The chemical problem at this site is to fit one surface to a mixture of groups: aromatic and aliphatic side chains, charges of both signs, and loops with backbone available for hydrogen bonding. The target is a NUDIX hydrolase from Leptonema, possibly one domain of it, and the binder is a 76-residue minibinder. All structures and binding effects described here were computed, and none was measured in a laboratory.

Target sequence: MEPGWFQVTLKLFLWHEGRYLALRDSHSGFGDLPGGRIGRDESVNLPAALEREVVEELGGAVQVEFHPEPITLFSHYVLKDSAPAFAFVFEGRLKSGQLQLSDEHTDLFWMKASDDPSTLFVGTMLDGVQKYLATNPLSRINENR

Starting binder: MELDPEVKAELKRRFAELKAEYIEAQKSRNAAGSIAKRAELLKQLSALAFELGDFEELAEFAEETGLKESQFYFPN

Predicted starting complex, target first:
Amino acid sequence: MEPGWFQVTLKLFLWHEGRYLALRDSHSGFGDLPGGRIGRDESVNLPAALEREVVEELGGAVQVEFHPEPITLFSHYVLKDSAPAFAFVFEGRLKSGQLQLSDEHTDLFWMKASDDPSTLFVGTMLDGVQKYLATNPLSRINENR
Amino acid sequence: MELDPEVKAELKRRFAELKAEYIEAQKSRNAAGSIAKRAELLKQLSALAFELGDFEELAEFAEETGLKESQFYFPN
């Protein structure tokens, strides 16, 4: 068995006042989370890569605080490269600042943990959101109010 | 494993039909009915790509429609 090559993405559940941030993809209208694929030289410091994604997608004025290790992960597939990928799922809080969406997203929504994510998310992203929500994030978020 | 050419051709025709249905539904992309319809179509398109053993058509479809890789269903 040969070792495989995998791409890595980072996704963030960003909490504010008991709700997490969901974004609307500008092309499909489906739900998305802040984050994206990382470069080869970013593998040694995932928190720094996630911070870069936050600035790129939510603007440089936001201050976020997140756990430096992922809460969970899910698999997806990079179709163009016929390559498997892993999305590492981080959990954080919006501390301050106004969100400024990039051209990749047209809308944002503050979702309750109890909201049905299938009304917005599809595919392996939906699987990942459901897997994360099953970890009972409110118990962690509410403990640090 | 190679599929029977006639079976492969039929699966490609079904793929093209579902693609067209997706593109029609995408015209109202933010509507709840479009999201639900397109999610179901993506399930079927993903299953067909797995059955065909050829993800190139699915990748081309994704580029045409602006879909991200995580918006497809993982093939079984």

Each mutant changed a binder residue and was compared with the parent, the best design up to that point.

## Mutant 1: A39R

Ala39, in the binder's second helix, packed against target Val122. The calculation had no real preference between it and arginine. Arg39 kept that contact and hydrogen-bonded to the target's Ser118 backbone, but packing on Arg24 and Phe30 loosened elsewhere, perhaps cancelling any benefit.

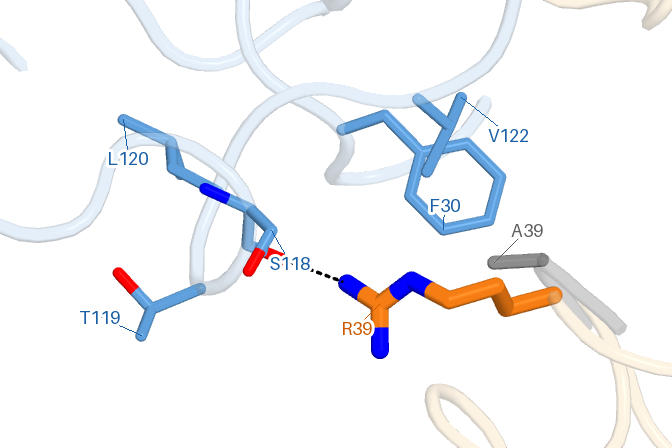
A39R beside target Ser118 and Val122, with the old side chain gray, the new one orange and target residues blue. In every panel, a dashed line is a polar contact in that particular model; the discussion ignores those that don't recur across predictions.

## Mutant 2: E69L

The binder's loop residue Glu69 lay against target Tyr77, Val78 and Leu79. Leucine brought neither a predicted gain nor a loss. It still packed on Val78 and Leu79, suggesting that the acid was dispensable here.

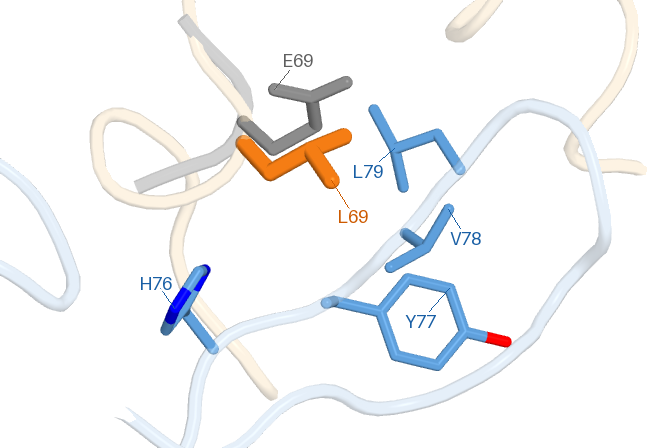
E69L near target Tyr77, Val78 and Leu79.

## Mutant 3: Y73P

Tyr73, in the same binder loop, rested on target Gly123. Proline was strongly favored by the calculation, and this mutant became the parent. Pro73 kept the contact, while binder Gln26 and Glu69 gained hydrogen bonds to the backbone of target His27 and Leu79, respectively. Proline restricts backbone rotation, so it may have held the loop in a shape suited to the site.

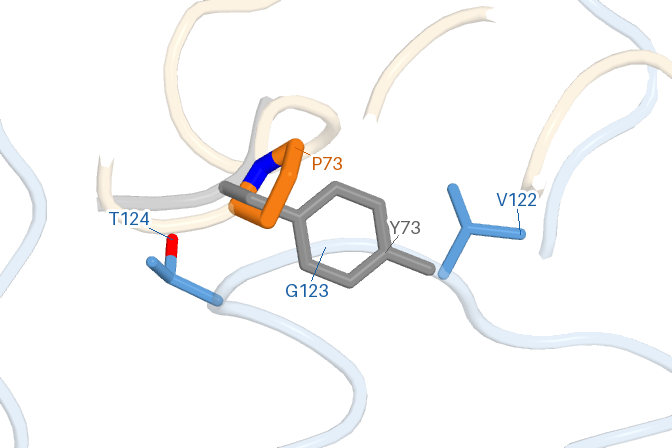
Y73P with target Val122, Gly123 and Thr124.

## Mutant 4: A59G

In the binder's third helix, Ala59 touched target Leu79 and Lys80. Removing its methyl group left the prediction essentially unchanged. Gly59 only grazed those residues, so this packing probably contributed little.

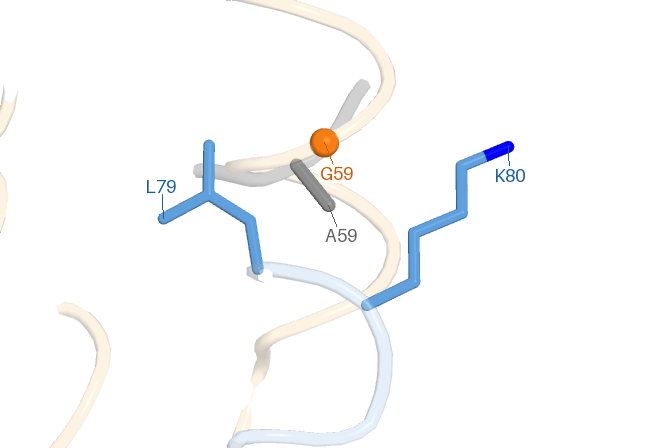
A59G beside target Leu79 and Lys80.

## Mutant 5: A39Y

This mutation put an aromatic ring where Ala39 met target Val122. The result was a predicted loss. Tyr39 packed on Val122 and Gly123 and hydrogen-bonded to the Gly123 backbone. Those added contacts do not explain the outcome, though accommodating a large side chain may have carried a cost.

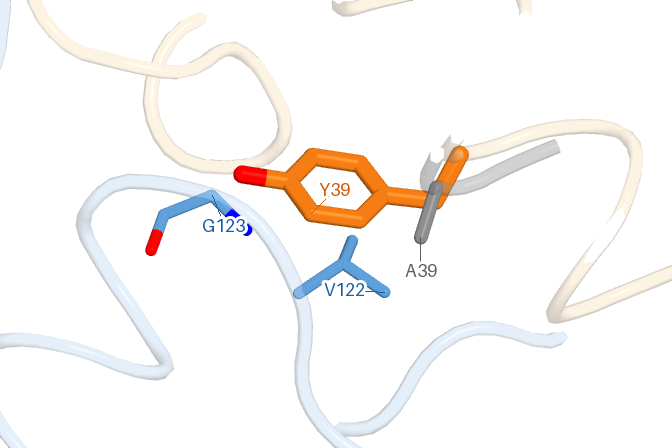
A39Y with target Val122 and Gly123.

## Mutant 6: E69D

Glu69 now packed on target Val78 and Leu79 and hydrogen-bonded to the Leu79 backbone. Shortening it to aspartate was neutral in the calculation. Asp69 exchanged the hydrogen bond and the Val78 contact for a salt bridge with target Arg37, apparently an even trade.

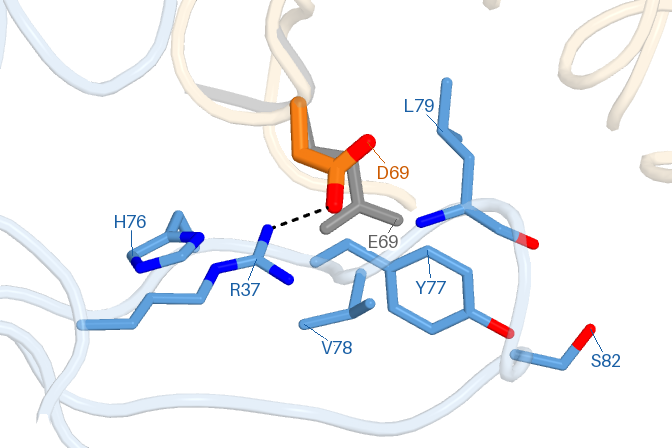
E69D among target Arg37, Val78 and Leu79.

## Mutant 7: F72I

The binder's loop residue Phe72 packed on target Leu79 and made a backbone hydrogen bond with Thr124. Isoleucine gave a predicted gain and was carried forward. It retained the packing, although the backbone bond dropped out of this model. No new contact accounted for the gain; possibly the smaller, β-branched side chain suited the loop's shape.

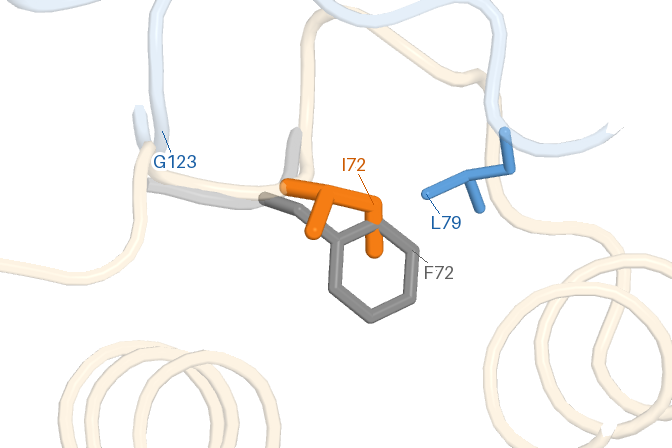
F72I near target Leu79 and Gly123.

## Mutant 8: K68R

From the binder loop, Lys68 formed salt bridges with target Asp25 and Asp32. The calculation disfavored arginine, even though it kept both and also reached Glu104. Nearby, binder Glu69 lost its packing on Leu79 and Phe74 its packing on Tyr77, so the bulkier guanidinium may have disturbed the loop.

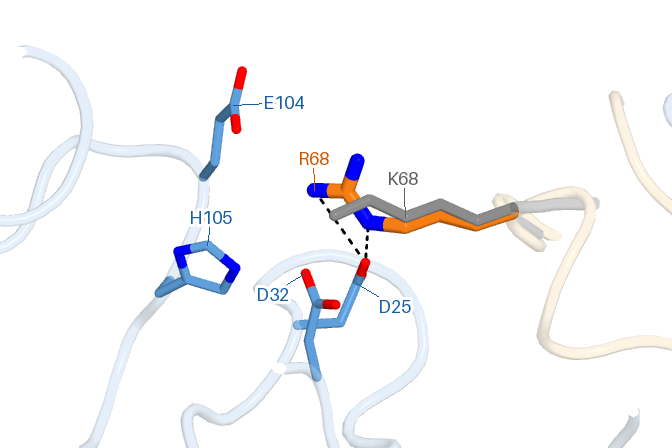
K68R with target Asp25, Asp32 and Glu104.

## Mutant 9: Y22V

Tyr22, in the binder's first helix, made only glancing contact with target Phe30. Valine produced a large predicted loss. It had no stable contact with the target, and binder Phe74 came away from Ser75. Such small interface changes hardly explain the result; the tyrosine may have supported the binder's own fold.

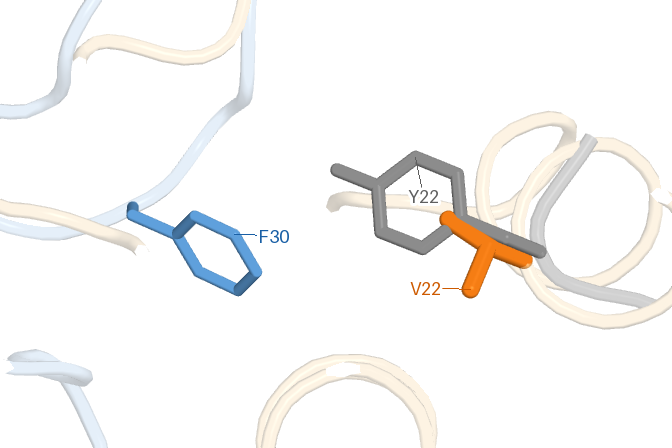
Y22V near target Phe30.

## Mutant 10: F55Y

Phe55, in the binder's third helix, packed against target Tyr77. Adding a hydroxyl made no appreciable difference to predicted binding. Tyr55 lay on Leu79 instead, seemingly swapping one packing partner for another of similar value.

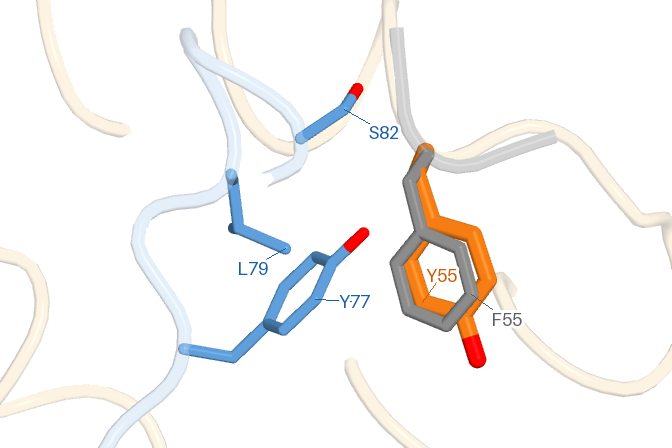
F55Y with target Tyr77, Leu79 and Ser82.

## Mutant 11: E69R

In this parent, Glu69 formed a salt bridge with target Arg37, packed along Tyr77 to Leu79 and hydrogen-bonded to the Leu79 backbone. Reversing its charge was disfavored by the calculation. Arg69 abandoned those partners for His76 and the Ala83 backbone. Since neutral leucine had been tolerated earlier, the likely trouble was a long, positive side chain near Arg37, more than the missing acid.

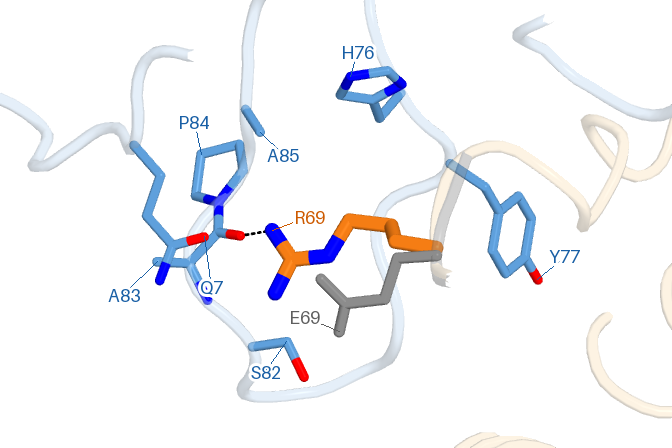
E69R among target His76, Tyr77 and Ala83.

## Mutant 12: L67R

The binder's loop residue Leu67 packed on target Phe30. With arginine there, the predicted loss was large. The complex could not be modelled reliably, so no new contacts can be described. A long, charged group plausibly fitted poorly in a snug nonpolar space.

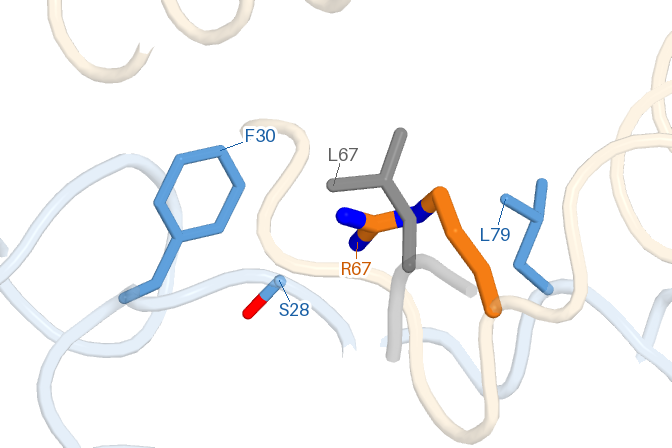
L67R with target Ser28, Phe30 and Leu79.

## Mutant 13: L67F

Phenylalanine next replaced Leu67 against target Phe30, keeping the position hydrophobic. This too was strongly disfavored by the calculation. Phe67 still touched Phe30, but binder Arg29 lost its packing on Ser28. Together, the two substitutions suggested that leucine's size and shape mattered, and that hydrophobicity alone was insufficient.

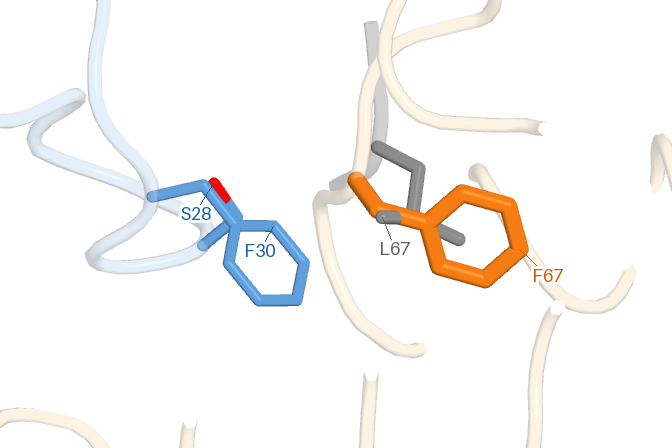
L67F beside target Ser28 and Phe30.

## Mutant 14: F55H

Histidine replaced the Phe55 ring that packed on target Tyr77. A predicted gain followed, making this the parent. His55 hydrogen-bonded to Tyr77, which also gained packing from binder Leu58 and a backbone hydrogen bond from Glu69. Binder Asn30 gained a hydrogen bond to Arg24, while Lys68 lost its bridge to Asp32. The compact polar ring probably engaged Tyr77 in a way that neither phenylalanine nor tyrosine had.

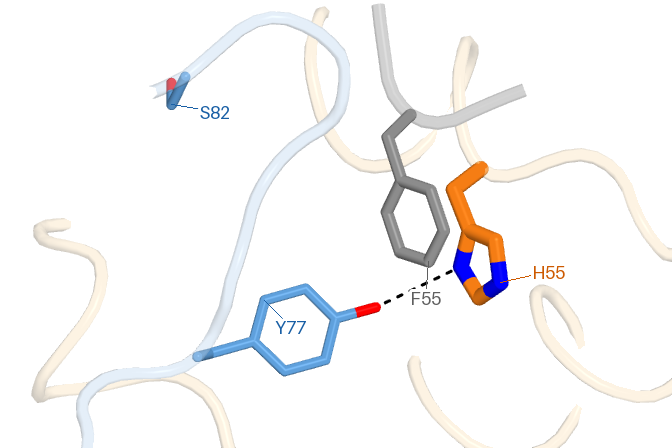
F55H with target Tyr77 and Ser82.

## Mutant 15: S70D

Ser70, in the binder loop, packed on target His76 and Met125 and hydrogen-bonded through its backbone to Thr124 and Met125. Aspartate led to a predicted loss. These contacts survived, but the new carboxylate sat close to target Asp32, making charge repulsion the likely cause.

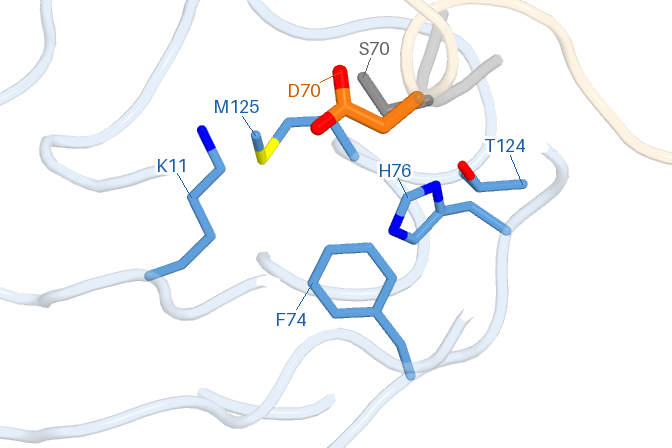
S70D among target His76, Thr124 and Met125.

## Mutant 16: L58R

Leu58, in the binder's third helix, now lay against target Tyr77. The calculation heavily disfavored arginine. Arg58 packed on Leu79 instead, and Tyr77 also lost its backbone bond with binder Glu69 and its packing with Ile72. The long, charged side chain appeared to disrupt the whole cluster around that tyrosine.

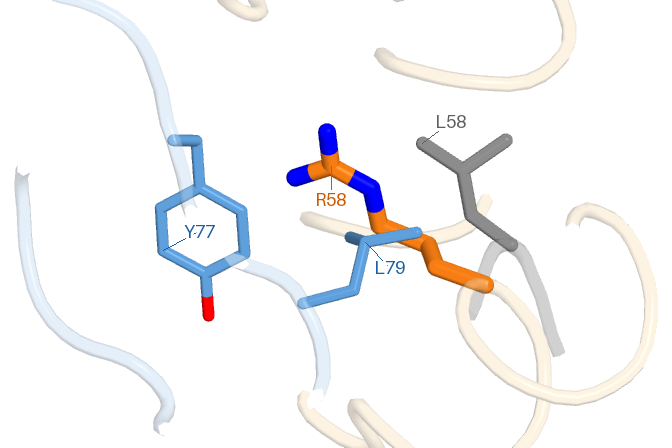
L58R with target Tyr77 and Leu79.

## Mutant 17: A39R

Arginine again replaced Ala39 against target Val122, now in a parent carrying Y73P, F72I and F55H. This time it gave a predicted loss. Arg39 reached the Ser118 backbone as before, but binder Arg29 lost its contacts with target Ser26, His27 and Ser28. Enlarging position 39 may shift the binder, at a cost that depends on the rest of the interface.

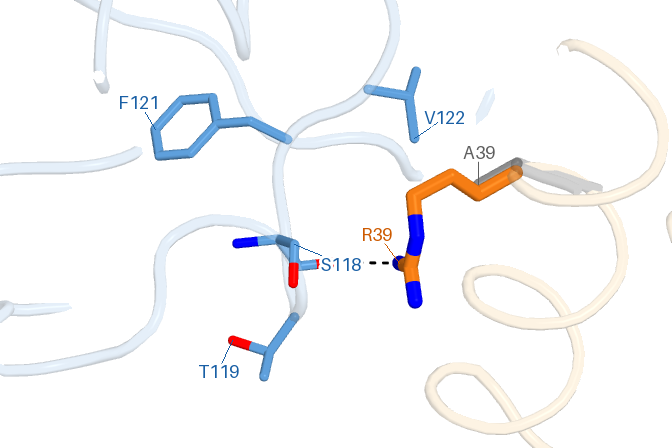
A39R beside target Ser118, Phe121 and Val122.

## The final design

The best design overall was mutant 14, combining Y73P, F72I and F55H. It showed a large predicted gain over the start, and its interface was modelled with confidence.

Final binder: MELDPEVKAELKRRFAELKAEYIEAQKSRNAAGSIAKRAELLKQLSALAFELGDHEELAEFAEETGLKESQIPFPN

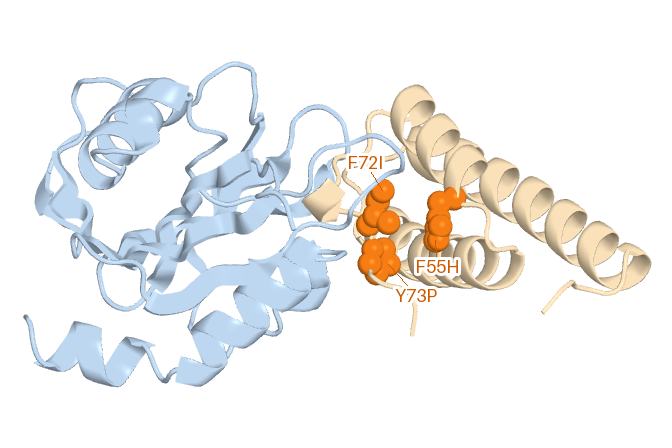
The final complex, with the target pale blue, the binder pale orange and side chains that differ from the start as orange spheres.

## What the predictions favor

In the final model, binder Ile35, Arg38, Leu42 and Gln71 covered target Phe30, while Arg29 and Asn30 held Arg24 and the Ser26 to Ser28 loop. None was mutated, so their individual importance remains untested. Binder Ser70 and Ile72 made backbone hydrogen bonds to the target's Thr124 and Met125 segment.

The predictions favor proline at binder position 73, against target Gly123, and a branched aliphatic residue at 72. Around target Tyr77, they favor a hydrogen-bonding histidine at 55 and a nonpolar leucine at 58. Leucine at 67 and tyrosine at 22, near target Phe30, are best retained, as are lysine at 68, facing Asp25, and a small residue at 39, facing Val122. Position 59 tolerated glycine, and 69 accepted either acid or leucine.

The calculations argue against an acid at 70, arginine at 58, 67, 68 or 69, phenylalanine at 67, and bulk at 39. Extra hydrogen bonds or salt bridges did not ensure a predicted gain; a side chain's fit with its neighbors seemed to matter more.